# Fitting a nanobody to a bacterial A/B barrel protein

The target is a bacterial stress-response A/B barrel domain-containing protein. The binding site is mostly helical, with neighbouring loops, and mixes charged and hydrophobic side chains.

Target sequence: MAKPIRHMVIFNLIHQKDSQEELKFLKDGQELLTSIPVVKDFQVLRQISSKNDYNFGFSMIFETSEDYAAYNNHPVHKAFVASRWEKEVTKFLEIDFEDFTEK

Starting nanobody: QVQLVESGGGMVQPGGSLRLSCAASGFKFDDSTMSWVRRAPGKGPEWVSVILSDGSFTSYADSVEGRFTISRDNAKNTLYLQMNSLKPEDTALYYCARNSLLNSGRNNHYWGQGTQVTVSS

Structure prediction before any mutation:
């Protein structure tokens, strides 16, 4: 019954394109967020579409909504948001999906 | 081939201090995010703290923040946990963990055997 959740954020950074600060944010995000046990299939993504202006993405899977809630409440996630995300991300969209099934 | 060996546990009275060490081998320690995890009697694993591969970021469970300090020495391939103001509820088997960074989507978690910390009056 529980469906996996595909959680994505697409975002821009305050850092100059191709700077060391830009690379470090992406690497640190990957390292920290994948240290949270419920995070599955984590991906760091670069935008290739000309139809929007978000440059990067993080993508991950949670097996259940309880796992997603545990992620949101995890001290590592909260600390990353407060100390890095809120300071370095200039805009973002959260995009959460589950597999489509007819009812 | 990956080995994580914890040490430094023992028995202390409430308010005491201990420093745990974890010797790592068989992987690029300076490229790995490291964590401490503990298991109290009759309970499942509880995440305690994490440190980035370069040491630039640390985070702690609410129950230990302000009392415990995680650190690493990448030249010695060693992870540390300084535990101050210890409480009886800190009694647990403490594990050093290399968790999932290079194995996202795979269940290849590496743990040591743990070191016992007992806080009792």
């Amino acid at each position: 019954m529980a469906k996996p959740i595909r959680h994505m954020v697409i975002f821009n950074l305050i850092h100059q394109k191709d700077s060391q600060e830009e690379l470090k944010f992406l690497k640190d995000g990957q390292e920290l967020l994948t240290s949270i046990p419920v995070v599955k299939d984590f991906q760091v993504l670069r935008q290739i579409s000309s139809k929007n202006d978000y440059n990067f993405g993080f993508s991950m899977i949670f097996e259940t909504s309880e796992d997603y809630a545990a992620y949101n409440n995890h001290p590592v996630h909260k600390a990353f948001v407060a100390s890095r995300w809120e300071k370095e991300v200039t805009k973002f969209l959260e995009i959460d999906f589950e597999d489509f099934t007819e009812k | 081939q990956v080995q994580l060996v914890e040490s430094g546990g023992g028995m202390v009275q409430p308010g005491g201090s201990l420093r745990l060490s974890c010797a790592a081998s068989g992987f690029k320690f300076d490229d790995s995010t490291m964590s401490w995890v503990r298991r109290a009697p009759g309970k499942g694993p509880e995440w305690v703290s994490v440190i980035l591969s370069d040491g630039s970021f640390t985070s702690y469970a609410d129950s230990v923040e302000g009392r415990f300090t995680i650190s690493r020495d990448n030249a010695k391939n060693t992870l540390y946990l300084q535990m101050n103001s210890l409480k009886p509820e800190d009694t647990a088997l403490y594990y050093c963990a290399r968790n999932s960074l290079l194995n996202s989507g795979r269940n290849n978690h590496y743990w040591g055997q743990g070191t016992q910390v007992t806080v009792s009056s």

Numbering runs sequentially along each chain and follows no antibody scheme. All structures and outcomes here are computed predictions, with no experiment behind them. Each trial makes substitutions in the working design, the best nanobody so far.

## Trial 1

What happens when CDR2 takes the substitution Leu52 to Phe?

Result: Predicted affinity decreases sharply, and the starting design stays. Leu52 rests against the target's Asp28, Glu31 and Leu32, whereas the variant cannot be placed reliably. A rigid ring may fit this stretch of helix poorly.

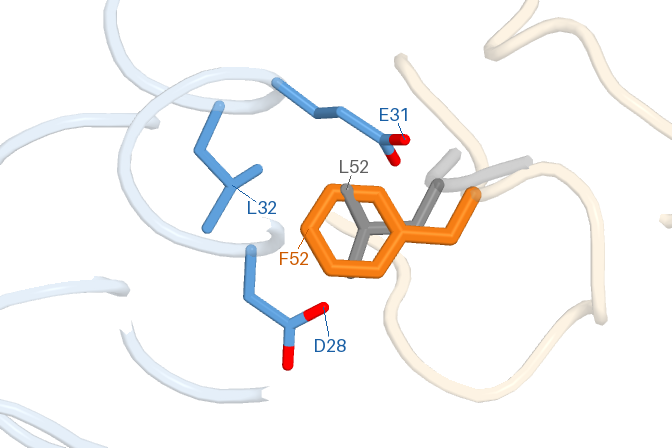
Leu52 to Phe, with the old side chain gray, the new one orange, and target Asp28, Glu31 and Leu32 blue. Here and below, any dashes link polar atoms that lie close in one sampled model; the discussion ignores those that don't recur across predictions.

## Trial 2

How does Thr33 to Leu in CDR1 fare alongside Asn99 to Leu and Asn107 to Lys in CDR3?

Result: The combination is predicted to be beneficial and becomes the working design. Position 33 trades a hydrogen bond to target Glu31 for packing against Glu31, Leu32 and Ser35. Both asparagines only graze the target, but Leu99 lies against its Thr34 and Ser35, and Lys107 hydrogen-bonds to the backbone of its Thr34, Ile36 and Val39.

These gains apparently outweigh the loss of binder Val50's packing on target Val76 and binder Ser53's hydrogen bonds to target Glu31. This trial alone cannot divide the credit.

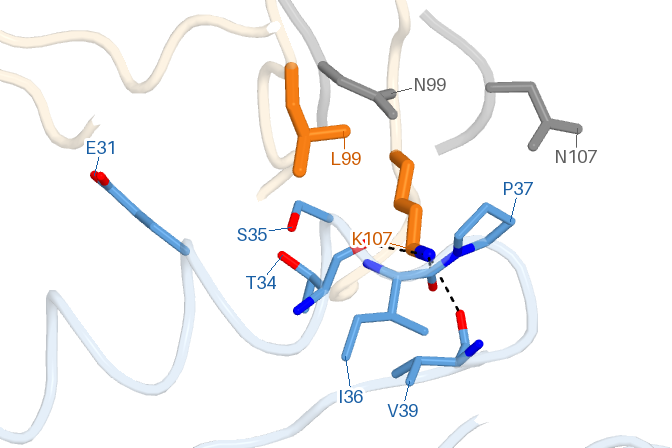
Asn107 to Lys and Asn99 to Leu near target Thr34, Ser35, Ile36 and Val39, with the old binder laid onto the new pose.

## Trial 3

What follows from Asp31 to His in CDR1, with Leu52 to His and Ser56 to Asp in CDR2?

Result: By the model, this variant is far less likely to bind, and it is dropped. Leu52 sits against target Asp28 and Leu32, while the other two original residues make only glancing contact. No dependable complex emerges to show which substitution matters, though a polar histidine may replace leucine's packing poorly.

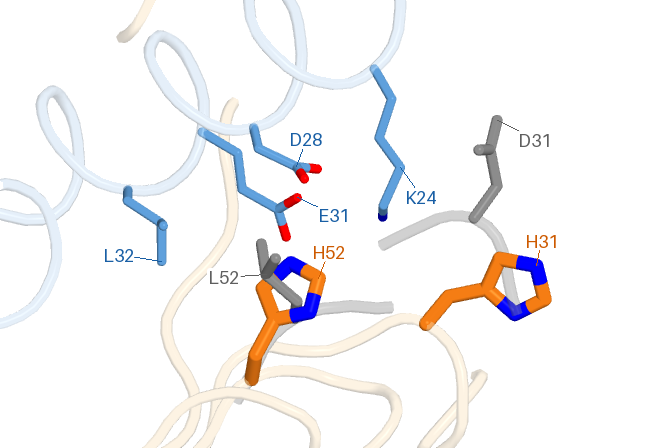
Leu52 to His and Asp31 to His, with target Lys24, Asp28, Glu31 and Leu32.

## Trial 4

What if Phe57 to Trp in CDR2 accompanies two reversions, Leu33 to Thr and Lys107 to Asn?

Result: The set is expected to hurt greatly, so none of it is kept. Phe57 covers a hydrophobic patch formed by target Leu32, Ala79 and Phe80, and the variant's placement is uncertain. Tryptophan might crowd that patch, but the reversions also remove side chains that contact the target.

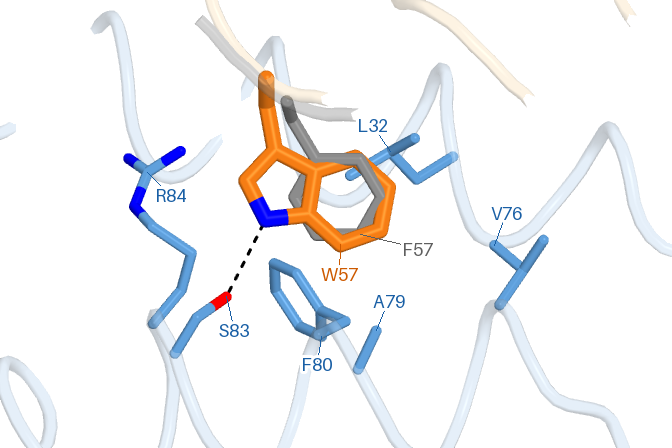
Phe57 to Trp beside target Leu32, Val76, Ala79 and Phe80.

## Trial 5

Do Leu101 to Ile and Ser104 to Gly, both in CDR3, make a difference?

Result: Predicted affinity increases, and both are carried forward. Ile101 keeps leucine's contacts with target Gln30 and Thr34 and adds Glu31. Gly104 brushes target Asp41, where serine has no steady partner. Isoleucine's branching may suit the helix, or glycine may relax the loop; the two are not separated here.

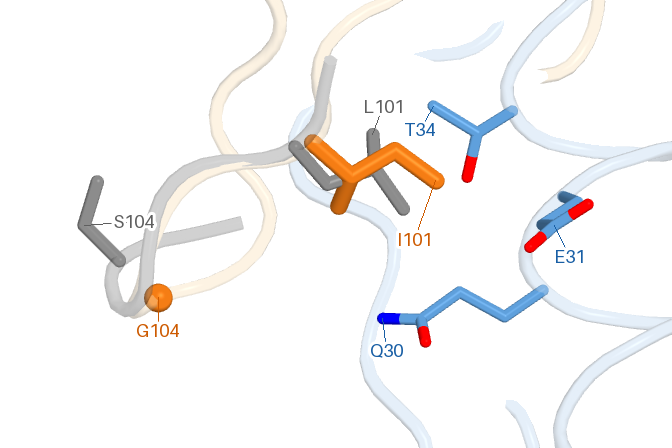
Leu101 to Ile and Ser104 to Gly, with target Gln30, Glu31 and Thr34.

## Trial 6

What does Lys107 to Ser do in CDR3?

Result: It is predicted to be roughly neutral, and the working design keeps lysine. Serine gives up the hydrogen bonds to the backbone of target Thr34, Ile36 and Val39, and scarcely reaches Thr34. Those bonds may be worth little overall, perhaps because water satisfies the same groups nearly as well.

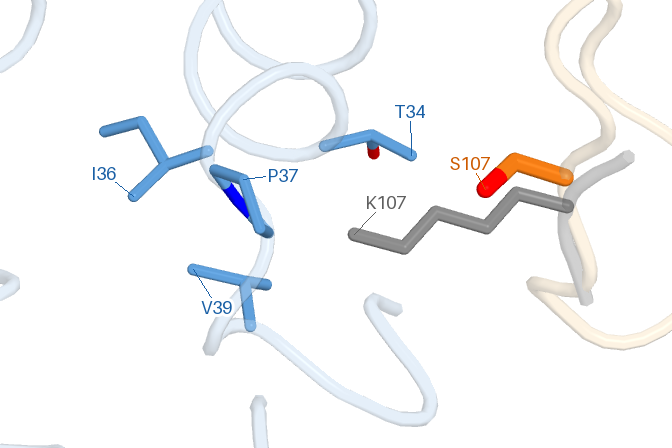
Lys107 to Ser beside target Thr34, Ile36, Pro37 and Val39.

## Trial 7

How does the design respond to Asp54 to Leu in CDR2 plus Gly105 to Glu in CDR3?

Result: The pair is predicted to be strongly deleterious and is discarded. Asp54 forms a salt bridge with target Lys24, which leucine cannot do. Gly105 skims target Asp41 and Phe42, so glutamate could meet a like charge. Without a trustworthy structure for the variant, both explanations remain conjecture.

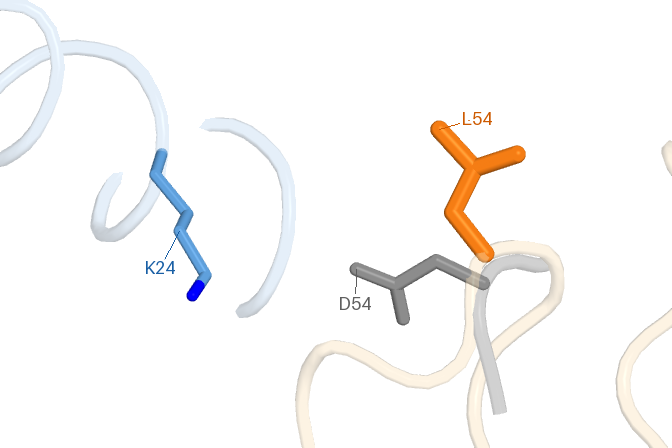
Asp54 to Leu beside target Lys24.

## Trial 8

What about Ser59 to Glu in CDR2, together with Gly105 to Val?

Result: Predicted affinity decreases steeply, and neither is retained. Glu59 lies against target Pro75, Val76 and Ala79 but lacks serine's hydrogen bond to the Pro75 backbone. Val105 finds no lasting contact. The loss of a hydroxyl donor, of glycine's flexibility, or of both could be responsible.

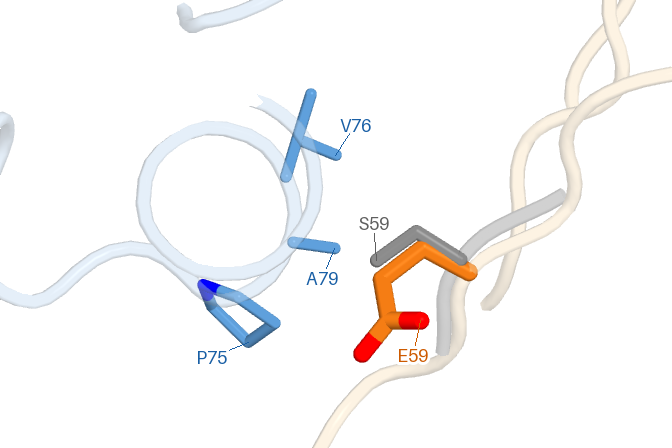
Ser59 to Glu beside target Pro75, Val76 and Ala79.

## Trial 9

And if Gly105 to Val is paired with Val50 to Phe in CDR2?

Result: The model makes binding much less likely, leaving the working design unchanged. Val50 lightly touches target Leu32, Ser35 and Val76, and the variant has no convincing bound arrangement. Light contact need not mean room for a ring, although Val105 could also account for the loss.

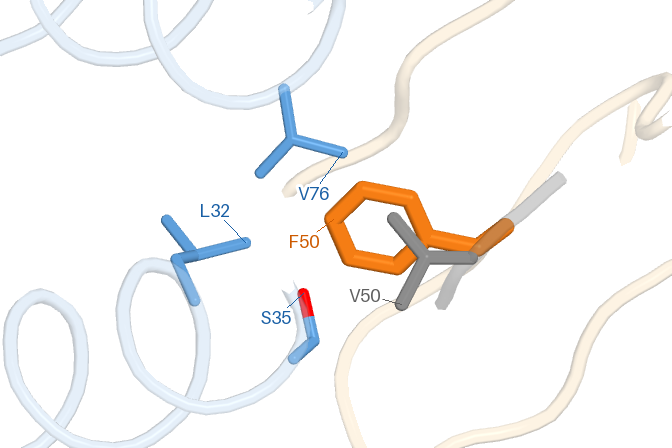
Val50 to Phe among target Leu32, Ser35 and Val76.

## Trial 10

What does Leu33 to Thr do by itself in CDR1?

Result: There is a large decrease in predicted affinity, so leucine stays. Threonine recovers its hydrogen bond to target Glu31 but surrenders the packing across Glu31, Leu32 and Ser35. Nonpolar coverage appears to matter more here than that bond, which suggests that Leu33 contributes to the gain in trial 2.

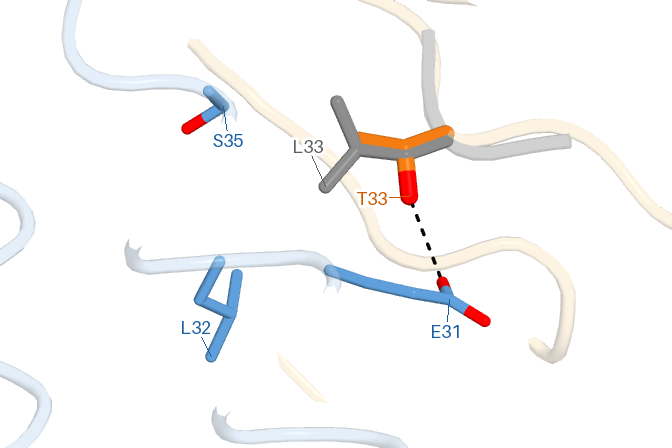
Leu33 to Thr beside target Glu31, Leu32 and Ser35.

## Trial 11

Where do Asp54 to Tyr in CDR2 and Gly104 to Arg in CDR3 lead?

Result: Together they are expected to hurt badly and are set aside. Tyr54 has no steady partner, and target Lys24 loses both its salt bridge and its hydrogen bond with binder Ser56. Arg104 merely grazes target Asp41 and Phe42. The lost polar contacts are a plausible cause, though arginine may contribute.

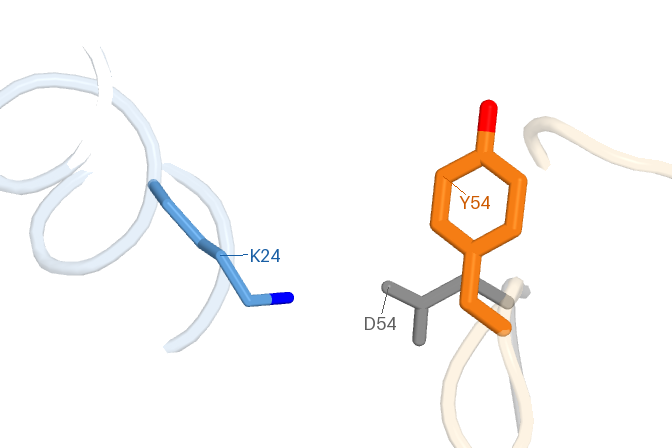
Asp54 to Tyr beside target Lys24.

## Trial 12

How does Leu33 to Tyr compare with the working design?

Result: This substitution is predicted to be highly deleterious and is not adopted. Leucine fits against target Glu31, Leu32 and Ser35, while tyrosine yields no reliable placement. Taken with threonine's outcome, this suggests a preference for a medium-sized, nonpolar side chain.

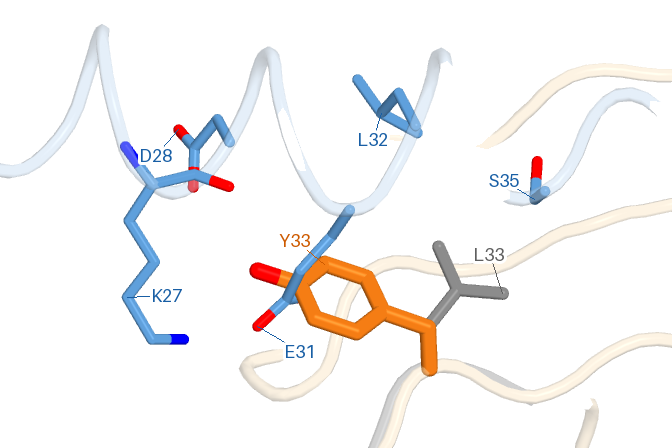
Leu33 to Tyr near target Glu31, Leu32 and Ser35, with the variant laid onto the earlier design's pose.

## Trial 13

What is the effect of Ile101 to Tyr in CDR3?

Result: Predicted affinity decreases, and isoleucine remains. Tyrosine keeps contact with target Thr34 but loses Gln30 and Glu31, and binder Leu99 also loses its packing on Thr34. The larger ring may shift how the loop sits on the helix.

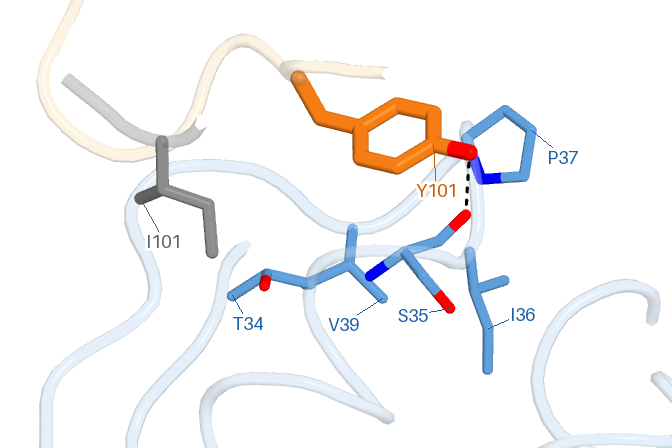
Ile101 to Tyr near target Thr34, Ser35 and Ile36, with the old binder laid onto the new pose.

## Trial 14

What comes of Gly105 to Trp in CDR3?

Result: The variant is less likely to bind, by the model, so glycine is kept. Tryptophan makes no steady contact in place of glycine's faint ones with target Asp41 and Phe42, and binder Ile101 loses target Gln30 and Glu31. The loop may need glycine's small size or flexibility, consistent with the earlier glutamate and valine variants.

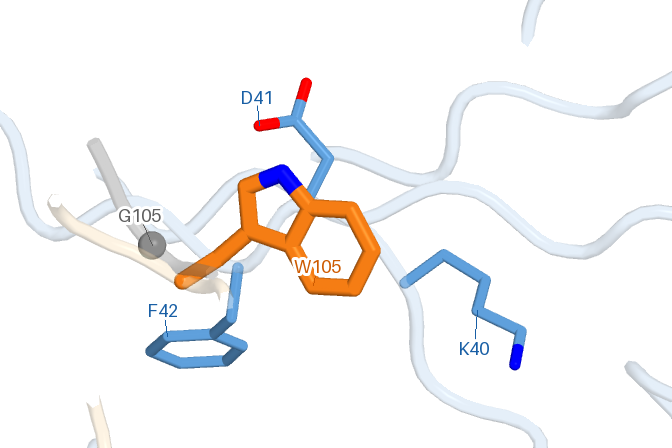
Gly105 to Trp near target Lys40, Asp41 and Phe42.

## Trial 15

How does His109 to Trp, late in CDR3, turn out?

Result: It is expected to help and joins the working design. Histidine has no steady target contact, whereas tryptophan settles against target Ser35. Over in CDR2, binder Ser53 gains hydrogen bonds to target Lys27 and Glu31, so the broader ring may improve how the whole nanobody is seated.

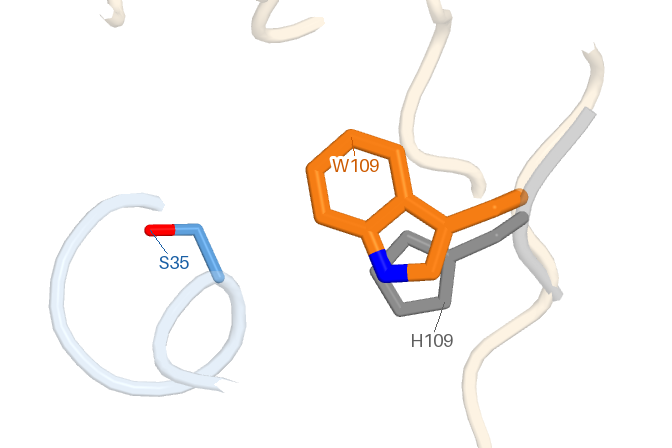
His109 to Trp beside target Ser35.

## Trial 16

What happens with Leu52 to Arg and Phe57 to Met, both in CDR2?

Result: Predicted affinity decreases greatly, and neither is carried forward. Arg52 keeps packing on target Asp28 and Leu32 and forms salt bridges with Asp28 and Glu31, but approaches the target's positive Lys24. Met57 touches the same residues as phenylalanine. Elsewhere, binder Asp31 and Ser53 lose their bonds to target Lys27, and binder Ile101 loses target Glu31. Repulsion and these losses may outweigh the new bridges, or methionine may fill its patch less well.

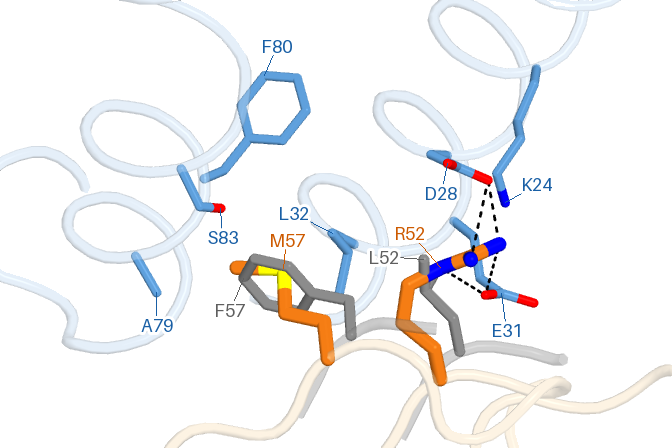
Leu52 to Arg and Phe57 to Met, with target Lys24, Asp28, Glu31, Leu32, Ala79 and Phe80.

## What this target wants

The best design comes from trial 15 and is far more likely to bind than the start, by the model. It carries Thr33 to Leu, Asn99 to Leu, Leu101 to Ile, Ser104 to Gly, Asn107 to Lys and His109 to Trp.

Final nanobody: QVQLVESGGGMVQPGGSLRLSCAASGFKFDDSLMSWVRRAPGKGPEWVSVILSDGSFTSYADSVEGRFTISRDNAKNTLYLQMNSLKPEDTALYYCARLSILNGGRKNWYWGQGTQVTVSS

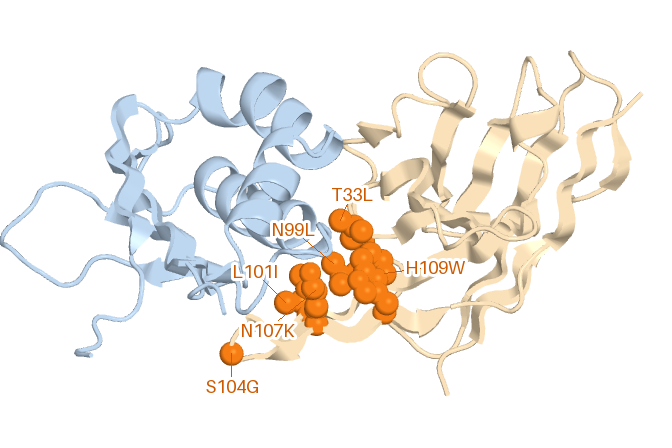
The final complex, with the target pale blue, the binder pale orange, and side chains that differ from the start as orange spheres.

The predictions favor medium-sized aliphatic side chains along the target helix from Asp28 to Ser35: binder Leu33, Leu52 and Ile101, with Leu99 alongside, though it is never tested alone. Aromatics have their place at binder Trp109, against target Ser35, and in two inherited contacts: Phe57 on target Leu32, Ala79 and Phe80, and framework Trp47 on target His74, Pro75 and Val76.

Around this packing, the favored design keeps short polar side chains. Binder Asp54 and Ser56 meet target Lys24, binder Asp31 and Ser53 meet target Lys27, and binder Ser59 bonds to the target's Pro75 backbone, although their separate worth is unresolved. Binder position 107 accepts lysine or serine.

The predictions argue against aromatic rings at binder positions 33, 52 and 101, threonine at 33, and bulk in place of Gly105. They also caution against gaining a hydrogen bond or salt bridge at the expense of the surrounding fit.